# Shaping a minibinder against a DUF2442 protein

A tryptophan, with its broad indole ring, sits on a strand of the target, a DUF2442 domain-containing protein from Methylococcales. Aromatic and charged side chains share the site, which a 91-residue helical minibinder meets with its second and third helices. All structures and binding outcomes here come from computation, and none has been measured.

Target sequence: MSSSKLGKHISEVEVTGITEYGIWILIRGREYFLSYDKFPWFRGQPSEIVCHVREETPGHLYWPKLDVDSSLEIIEHPERFPLVSA

Starting binder: SVEEAKEEIIEILESIFSIVDAGIIDADRLPDGGQEVSVIVSDNPELRHLRNDVIKLVILIMKYIHSGGSPEAREELKNQIERVISLVESN

Predicted complex (target, then binder):
């Protein structure tokens, strides 16, 4: 059965680096650093799990293996969302 | 314009340099500054040659913070900040 929506594709999101201190992610051509200090749920996770990310809707990111939601707004301004950053 | 972007990057880097040179560990402002530079570079195709140097800058910021401002990490970070400034100016 074909998709009910043409393309099914959304904007590019890709984990481009995993480092000792955090991960690099490319979102719509901009490269962001998500430190483990601000995003602790990525710390120590296998690369396959961290790299498995989907953009559910524009600006809404989901890591199915971690059951973690995030958004471009949170990534750009983690200080505004202490519940996520704690 | 690219000229405005370059000036903004230099202002951010000079601010970060001052904090690091003073031996201050500001775990919010230092990473925020590095992130801001990364976004500016991402937004300006004429600055793409800086990408890897900015990635290294951010990592050295984190290393400085997590080392508790060790003299080795501090010097390494200062050198990288100066390198990125030089690359921006020589574009």
């Amino acid at each position: 059965m074909s998709s009910s929506k043409l393309g099914k594709h959304i904007s590019e999101v890709e984990v481009t680096g995993i480092t000792e201190y955090g991960i690099w992610i490319l979102i719509r051509g901009r490269e962001y650093f998500l430190s483990y200090d601000k995003f602790p749920w990525f710390r120590g996770q296998p690369s396959e799990i961290v790299c498995h990310v989907r953009e559910e809707t524009p600006g809404h990111l989901y890591w199915p293996k971690l059951d973690v939601d995030s958004s471009l707004e949170i990534i750009e301004h983690p200080e505004r969302f202490p519940l996520v950053s704690a | 314009s690219v000229e405005e972007a370059k000036e903004e990057i230099i202002e951010i880097l000079e601010s970060i340099f001052s904090i690091v040179d003073a031996g201050i560990i500001d775990a919010d402002r230092l990473p925020d500054g590095g992130q801001e530079v990364s976004v500016i570079v991402s937004d300006n195709p004429e600055l793409r040659h800086l990408r890897n140097d900015v990635i290294k800058l951010v990592i050295l910021i984190m290393k400085y913070i997590h080392s508790g401002g060790s003299p080795e990490a501090r010097e390494e970070l200062k050198n990288q900040i100066e390198r990125v400034i030089s690359l921006v100016e020589s574009n």

Every change is in the binder. Each mutant is built on and compared with the reference, the best design so far.

## What do Asp28Asn, Gln35Leu, Ser42Tyr and Val58Thr do together?

They are predicted to weaken binding greatly. No reliable pose emerges, so the new contacts are unknown. Asn28 lacks the charge that pairs with target Lys38, and Leu35 cannot form a side-chain hydrogen bond to the backbone of target Phe33. Tyr42 adds bulk beside target Arg30, while Thr58 brings a hydroxyl to an aromatic patch. Any of these could contribute.

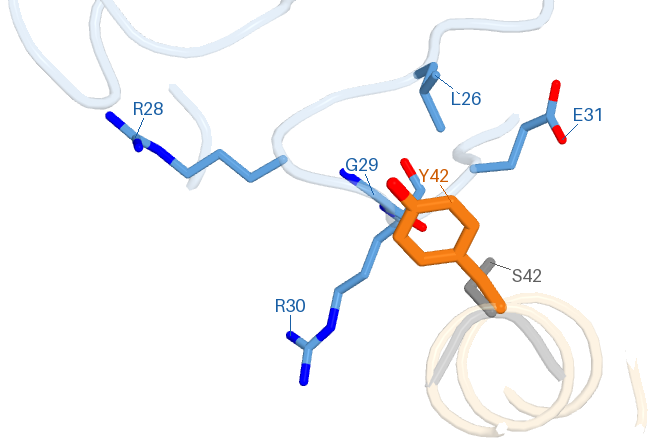
Ser42Tyr overlaid on the earlier pose near target Arg30 and Glu31, with the old side chain gray, the new one orange and target residues blue. Throughout, dashed lines are the polar contacts of just the one model drawn; the discussion ignores those that don't recur across predictions.

## How does Ile55Arg fare?

It is expected to enhance affinity, and becomes the reference. Isoleucine at this third-helix position only rests against target Trp24. Arginine keeps that contact, hydrogen-bonds to the side chain and backbone of target Thr16, and forms a salt bridge with target Glu31. Its long stem and charged tip probably suit a spot where a ring lies beside polar groups.

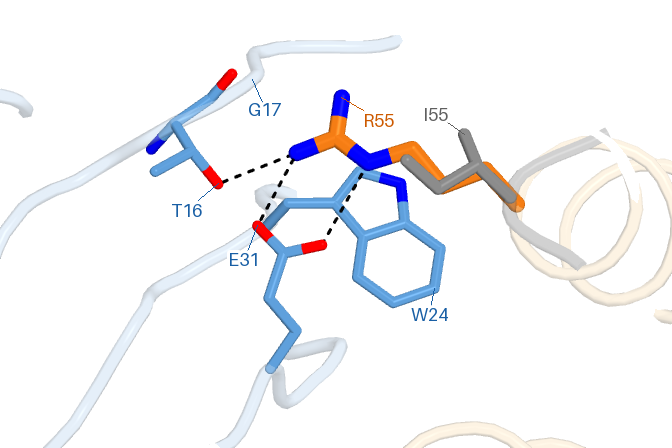
Ile55Arg with target Thr16, Trp24 and Glu31.

## What follows from Gln35Ser, Ser38Glu, Arg55Lys and Met62Leu?

The set is predicted to be severely damaging. Ser35 loses hold of target Tyr32 and Phe33, and Glu38 places a negative charge near target Glu31, replacing a backbone hydrogen bond. Lys55 keeps the salt bridge but not the bonds to target Thr16, while Leu62 preserves methionine's contacts. Binder Val39 also disengages, and binder Asp32 takes over the pairing with target Lys38 from Asp28, suggesting that the second helix shifts.

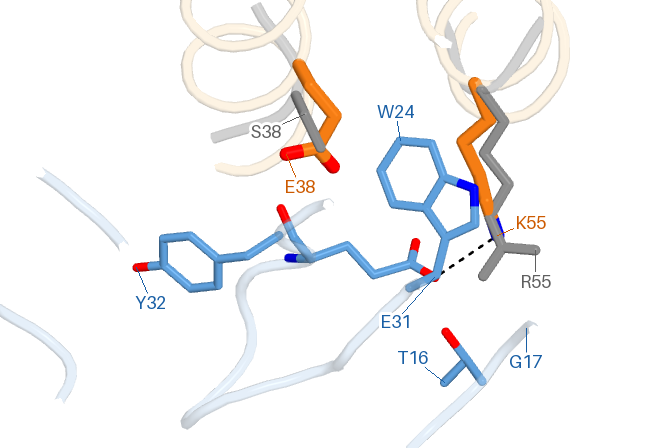
Arg55Lys and Ser38Glu near target Thr16, Trp24 and Glu31.

## What is the effect of Ile59Asp?

It is predicted to be neutral, and is not kept. On the third helix, isoleucine touches target Thr19, Tyr21 and Phe33, whereas aspartate reaches only Tyr21. New contacts may compensate: binder Gln35 bonds to the backbone of target Ile75, and binder Ser38 meets target Trp24.

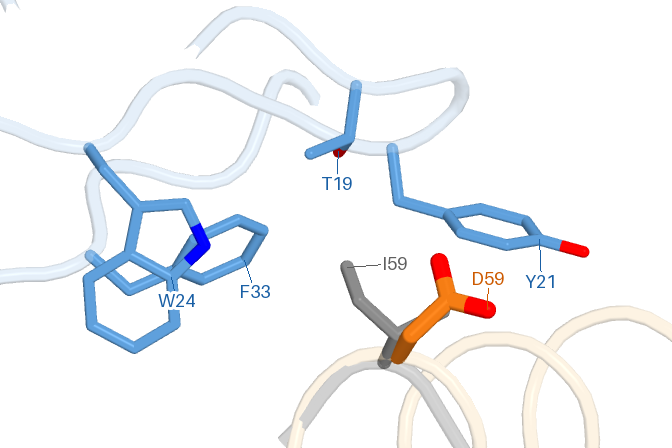
Ile59Asp with target Thr19, Tyr21, Trp24 and Phe33.

## What happens with Val58Ala?

Predicted affinity stays about the same, so the reference stands. The smaller third-helix side chain still touches target Trp24 but loses Phe33, while binder Met62 gains contact with target Ser35. Valine's extra methyl groups appear dispensable.

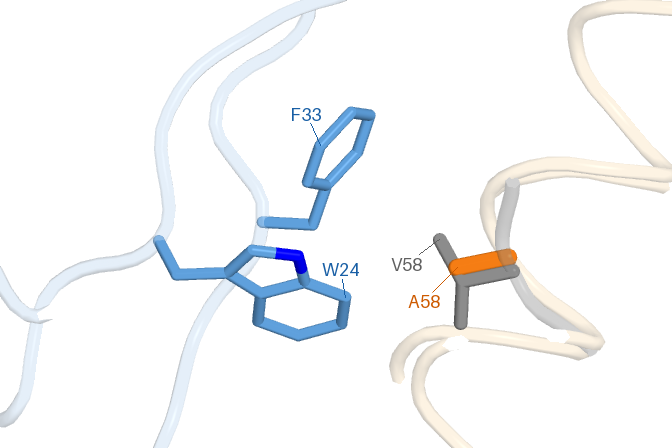
Val58Ala beside target Trp24 and Phe33.

## How do Asp28Gly, Arg51Tyr, Ile59Thr and Met62Gln combine?

Together they are expected to reduce affinity. Gly28 gives up the salt bridge to target Lys38, and Tyr51 trades the one to target Glu31 for simple packing. Thr59 retains only target Tyr21, and Gln62 still lies against Tyr21 and Phe33. The lost charge pairs are plausible causes, though this mutant isolates neither.

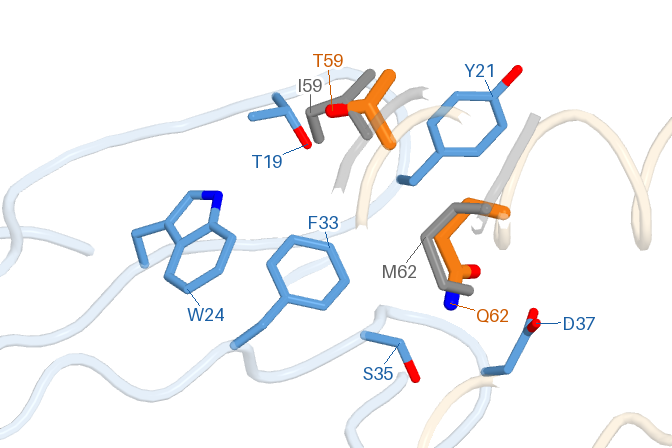
Met62Gln and Ile59Thr near target Thr19, Tyr21 and Phe33.

## What does Val39Ile do?

This change is predicted to be tolerated, with no clear gain, and is set aside. Both side chains reach from the second helix to target Arg30 and Tyr32, so the extra carbon finds no new partner. Binder Gln35 adds a hydrogen bond to the backbone of target Glu31, without evident benefit.

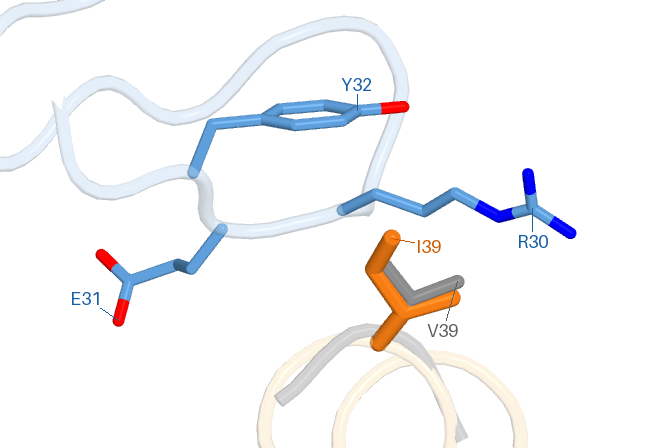
Val39Ile with target Arg30, Glu31 and Tyr32.

## And Asn79Asp?

No real change in binding is predicted, and the reference stays. On the binder's fourth helix, neither residue makes a lasting contact with the target, so the added charge apparently has nothing to act on.

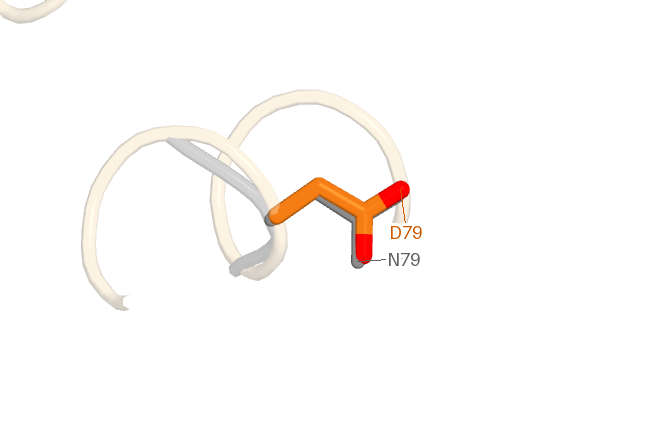
Asn79Asp, with no target residue near enough to draw.

## What comes of Met62Leu alone?

It is predicted to be neutral and is not adopted. Leucine lies against target Tyr21 and Phe33 as methionine does, suggesting that either hydrophobic chain suits these rings. It is therefore unlikely to explain the earlier set's predicted loss by itself.

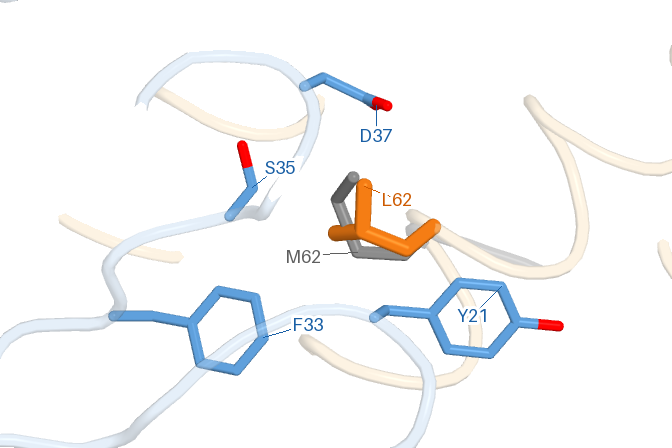
Met62Leu against target Tyr21 and Phe33.

## What about Val39Lys, Ile59Ala, Met62Gly and Lys63Val?

A steep fall in affinity is expected, and the complex cannot be modelled with confidence. Lys39 would bring a positive charge near target Arg30. The other changes shorten third-helix side chains that surround target Tyr21. Repulsion and lost packing are both possible explanations.

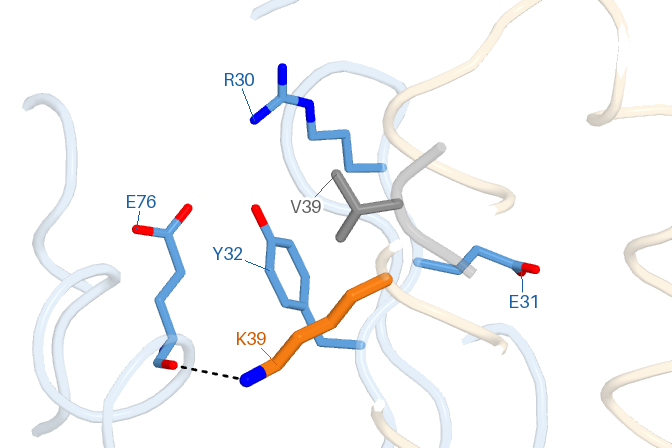
Val39Lys near target Arg30 and Tyr32.

## How does the binder respond to Asp32Ser, Val39Ile, Val58Ala and Ile59Asp?

The combination is predicted to be advantageous, and becomes the reference. On the second helix, Asp32 sits near the like charge of target Glu79, whereas Ser32 is uncharged and makes no lasting contact. Ile39, Ala58 and Asp59 touch the same partners as in their single mutants. Binder Asp28 now meets target Glu79, Gln35 bonds to the backbone of target Ile75, and Ser38 touches target Trp24.

Since the other three changes are each predicted to be neutral, relief of repulsion is an attractive explanation. However, Asp32Ser is not tested alone, and the changes may cooperate.

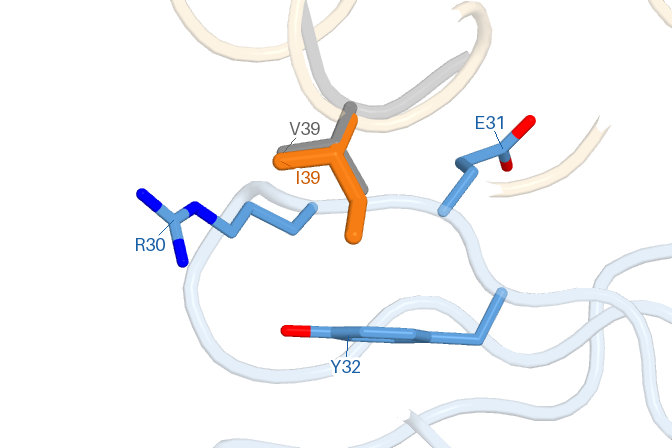
Val39Ile beside target Arg30 and Tyr32.

## Where do Arg51Tyr, Arg55Leu, Met62Phe and Lys63Gln lead?

They are predicted to be highly deleterious, and yield no dependable pose. Replacing both arginines removes the charges that pair with target Glu31, and leucine cannot reproduce the bonds to target Thr16. Phe62 and Gln63 also reshape the surface facing target Tyr21, so the cause cannot be narrowed down.

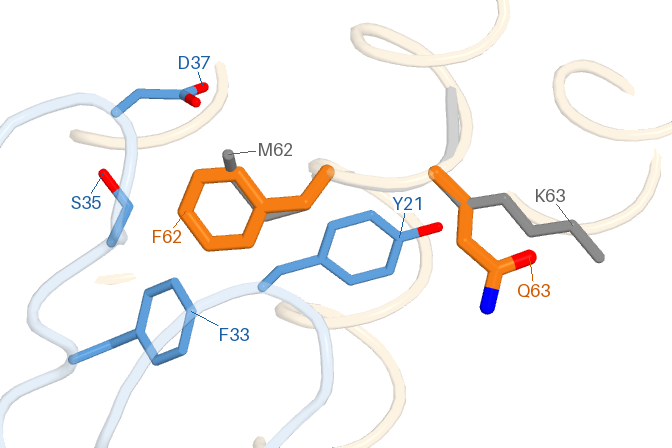
Met62Phe and Lys63Gln overlaid on the earlier pose near target Tyr21 and Phe33.

## What results from Asp28Glu, Gln35Asn, Ile39Leu and Arg55Met?

This mutant is predicted to weaken binding. Glu28 keeps the salt bridge to target Lys38 but leaves Glu79, and Leu39 retains isoleucine's partners. The shorter Asn35 still bonds to the backbone of target Phe33 but loses Tyr32 and Ile75. Met55 keeps only the packing on target Trp24. Lost polar contacts at binder positions 35 and 55 may account for the decline.

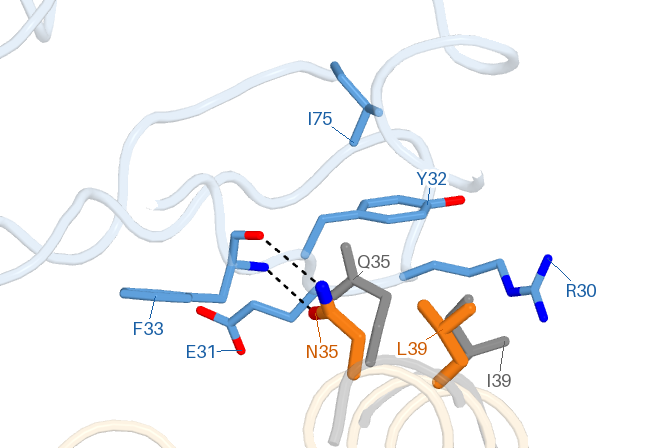
Gln35Asn and Ile39Leu near target Arg30, Tyr32, Phe33 and Ile75.

## What do Val2Leu, Ile19Leu, Val20Ala and Gly34Leu do?

They are predicted to be tolerated, leaving the reference in place. The three first-helix positions stay clear of the target. On the second helix, Leu34 reaches target Phe33, which glycine does not, but the added packing brings no evident net gain.

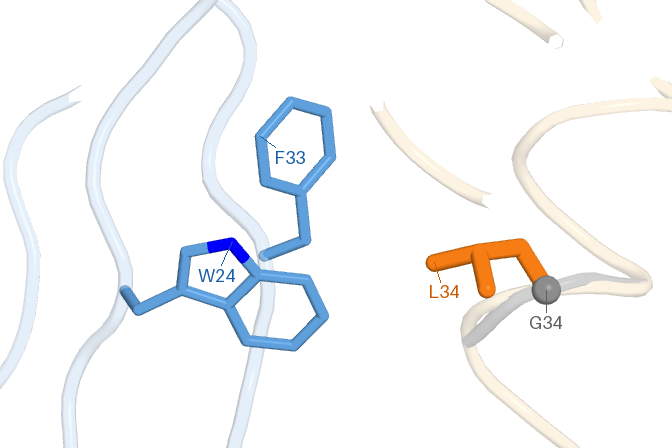
Gly34Leu near target Trp24 and Phe33.

## How does Asp28Tyr turn out?

It is expected to reduce affinity. Tyrosine still touches target Glu79 from the second helix, but the salt bridge to target Lys38 disappears. As the only change, it gives the clearest sign that a negative charge is useful here.

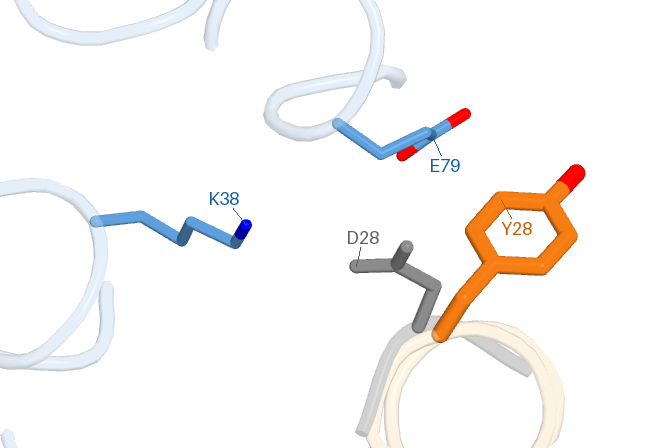
Asp28Tyr with target Lys38 and Glu79.

## What is the outcome of Glu11Ser, Lys56Glu, Asp59Ala and Glu89Arg?

The set is predicted to be neutral and is not carried forward. Binder positions 11, 56 and 89 lack lasting target contacts before and after. Ala59 only grazes target Tyr21, and binder Arg55 loses its bond to the backbone of target Thr16. Neither loss seems to cost much.

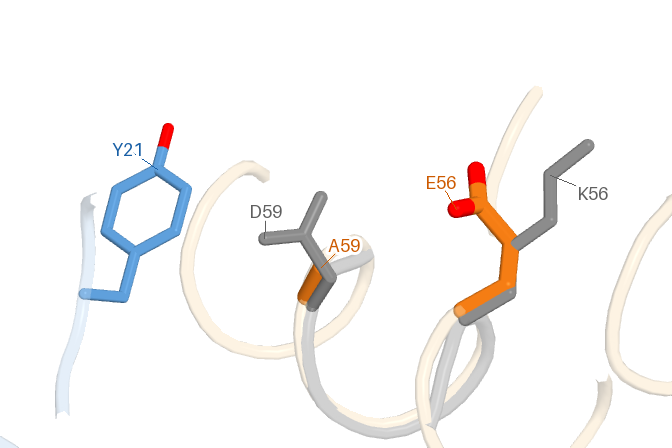
Asp59Ala and Lys56Glu near target Tyr21.

## How do Ser42Gln, Arg51Lys, Arg55Met and His66Tyr perform?

They are predicted to weaken binding sharply. Gln42 keeps the bond to the backbone of target Glu31 but leaves Arg30, and Lys51 preserves its salt bridge. Met55 again loses target Thr16 and Glu31. Tyr66 still touches target Tyr21, but bonds to the backbone of Asp37 instead of its side chain.

Binder Ser38 also loses its contacts and Asp28 leaves target Glu79, while binder Asp59 gains a bond to target Thr19. The disturbance is too widespread to assign to one change.

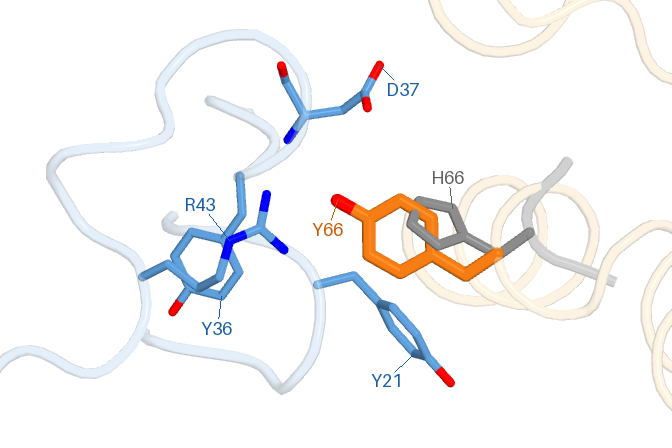
His66Tyr with target Tyr21 and Asp37.

## What does Gln35Lys do?

It is predicted to be deleterious. Glutamine, on the second helix, rests on target Tyr32 and bonds to the backbone of Phe33 and Ile75. Lysine abandons these for target Glu76 and its backbone. Binder Asp28 and Met62 lose contact with target Glu79 and Ser35, respectively. An amide, which both donates and accepts hydrogen bonds, probably suits this spot better than a donor alone.

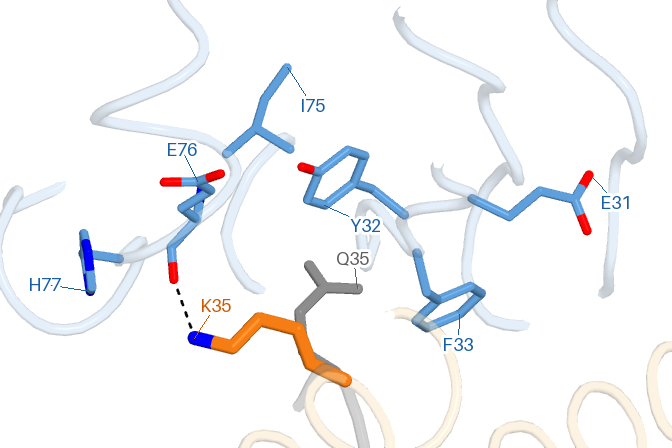
Gln35Lys among target Tyr32, Phe33, Ile75 and Glu76.

## What happens with Gln35Phe, Asp43Glu, Arg51His and His66Asn?

A large loss of affinity is expected, with no trustworthy pose to inspect. Phe35 cannot make glutamine's hydrogen bonds, and the mostly uncharged His51 is a poor partner for target Glu31. Glu43 and Asn66 alter the reach toward target Arg30 and Asp37. Their separate effects are unknown.

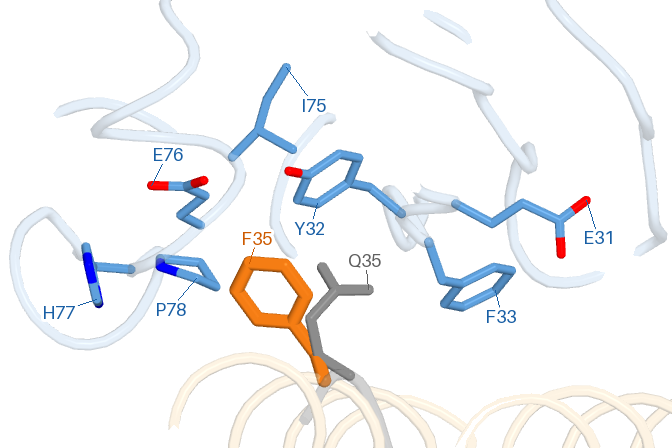
Gln35Phe near target Tyr32, Phe33 and Ile75.

## What does this target want from a binder?

The best design carries Asp32Ser, Val39Ile, Ile55Arg, Val58Ala and Ile59Asp. It has a confidently modelled interface and is predicted to bind far better than the starting design.

Final binder: SVEEAKEEIIEILESIFSIVDAGIIDADRLPSGGQEVSIIVSDNPELRHLRNDVRKLADLIMKYIHSGGSPEAREELKNQIERVISLVESN

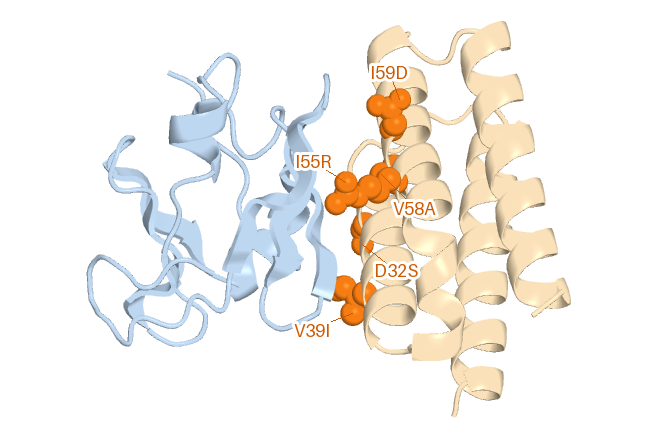
The final complex, with the target pale blue, the binder pale orange and side chains that differ from the start as orange spheres.

The predictions favor arginine at binder position 55, linking target Trp24, Thr16 and Glu31. They also favor an acidic residue at 28 for target Lys38, and glutamine at 35 for the target's backbone. Single changes support all three.

Other preferences are less certain because they rest on combined changes. These are binder Ser38 and Ser42 along the backbone of target Glu31, Asp43 opposite target Arg30, a positive charge at 51 for target Glu31, and Lys63 and His66 beside target Tyr21. Valine or isoleucine serves at binder position 39, and methionine or leucine at 62, while 58 and 59 accept smaller side chains.

The predictions suggest avoiding acids at binder positions 32 and 38, near target glutamates, and stripping several side chains from around target Tyr21 at once. Above all, they favor keeping the interface's salt bridges and hydrogen bonds over trading them for hydrophobic bulk.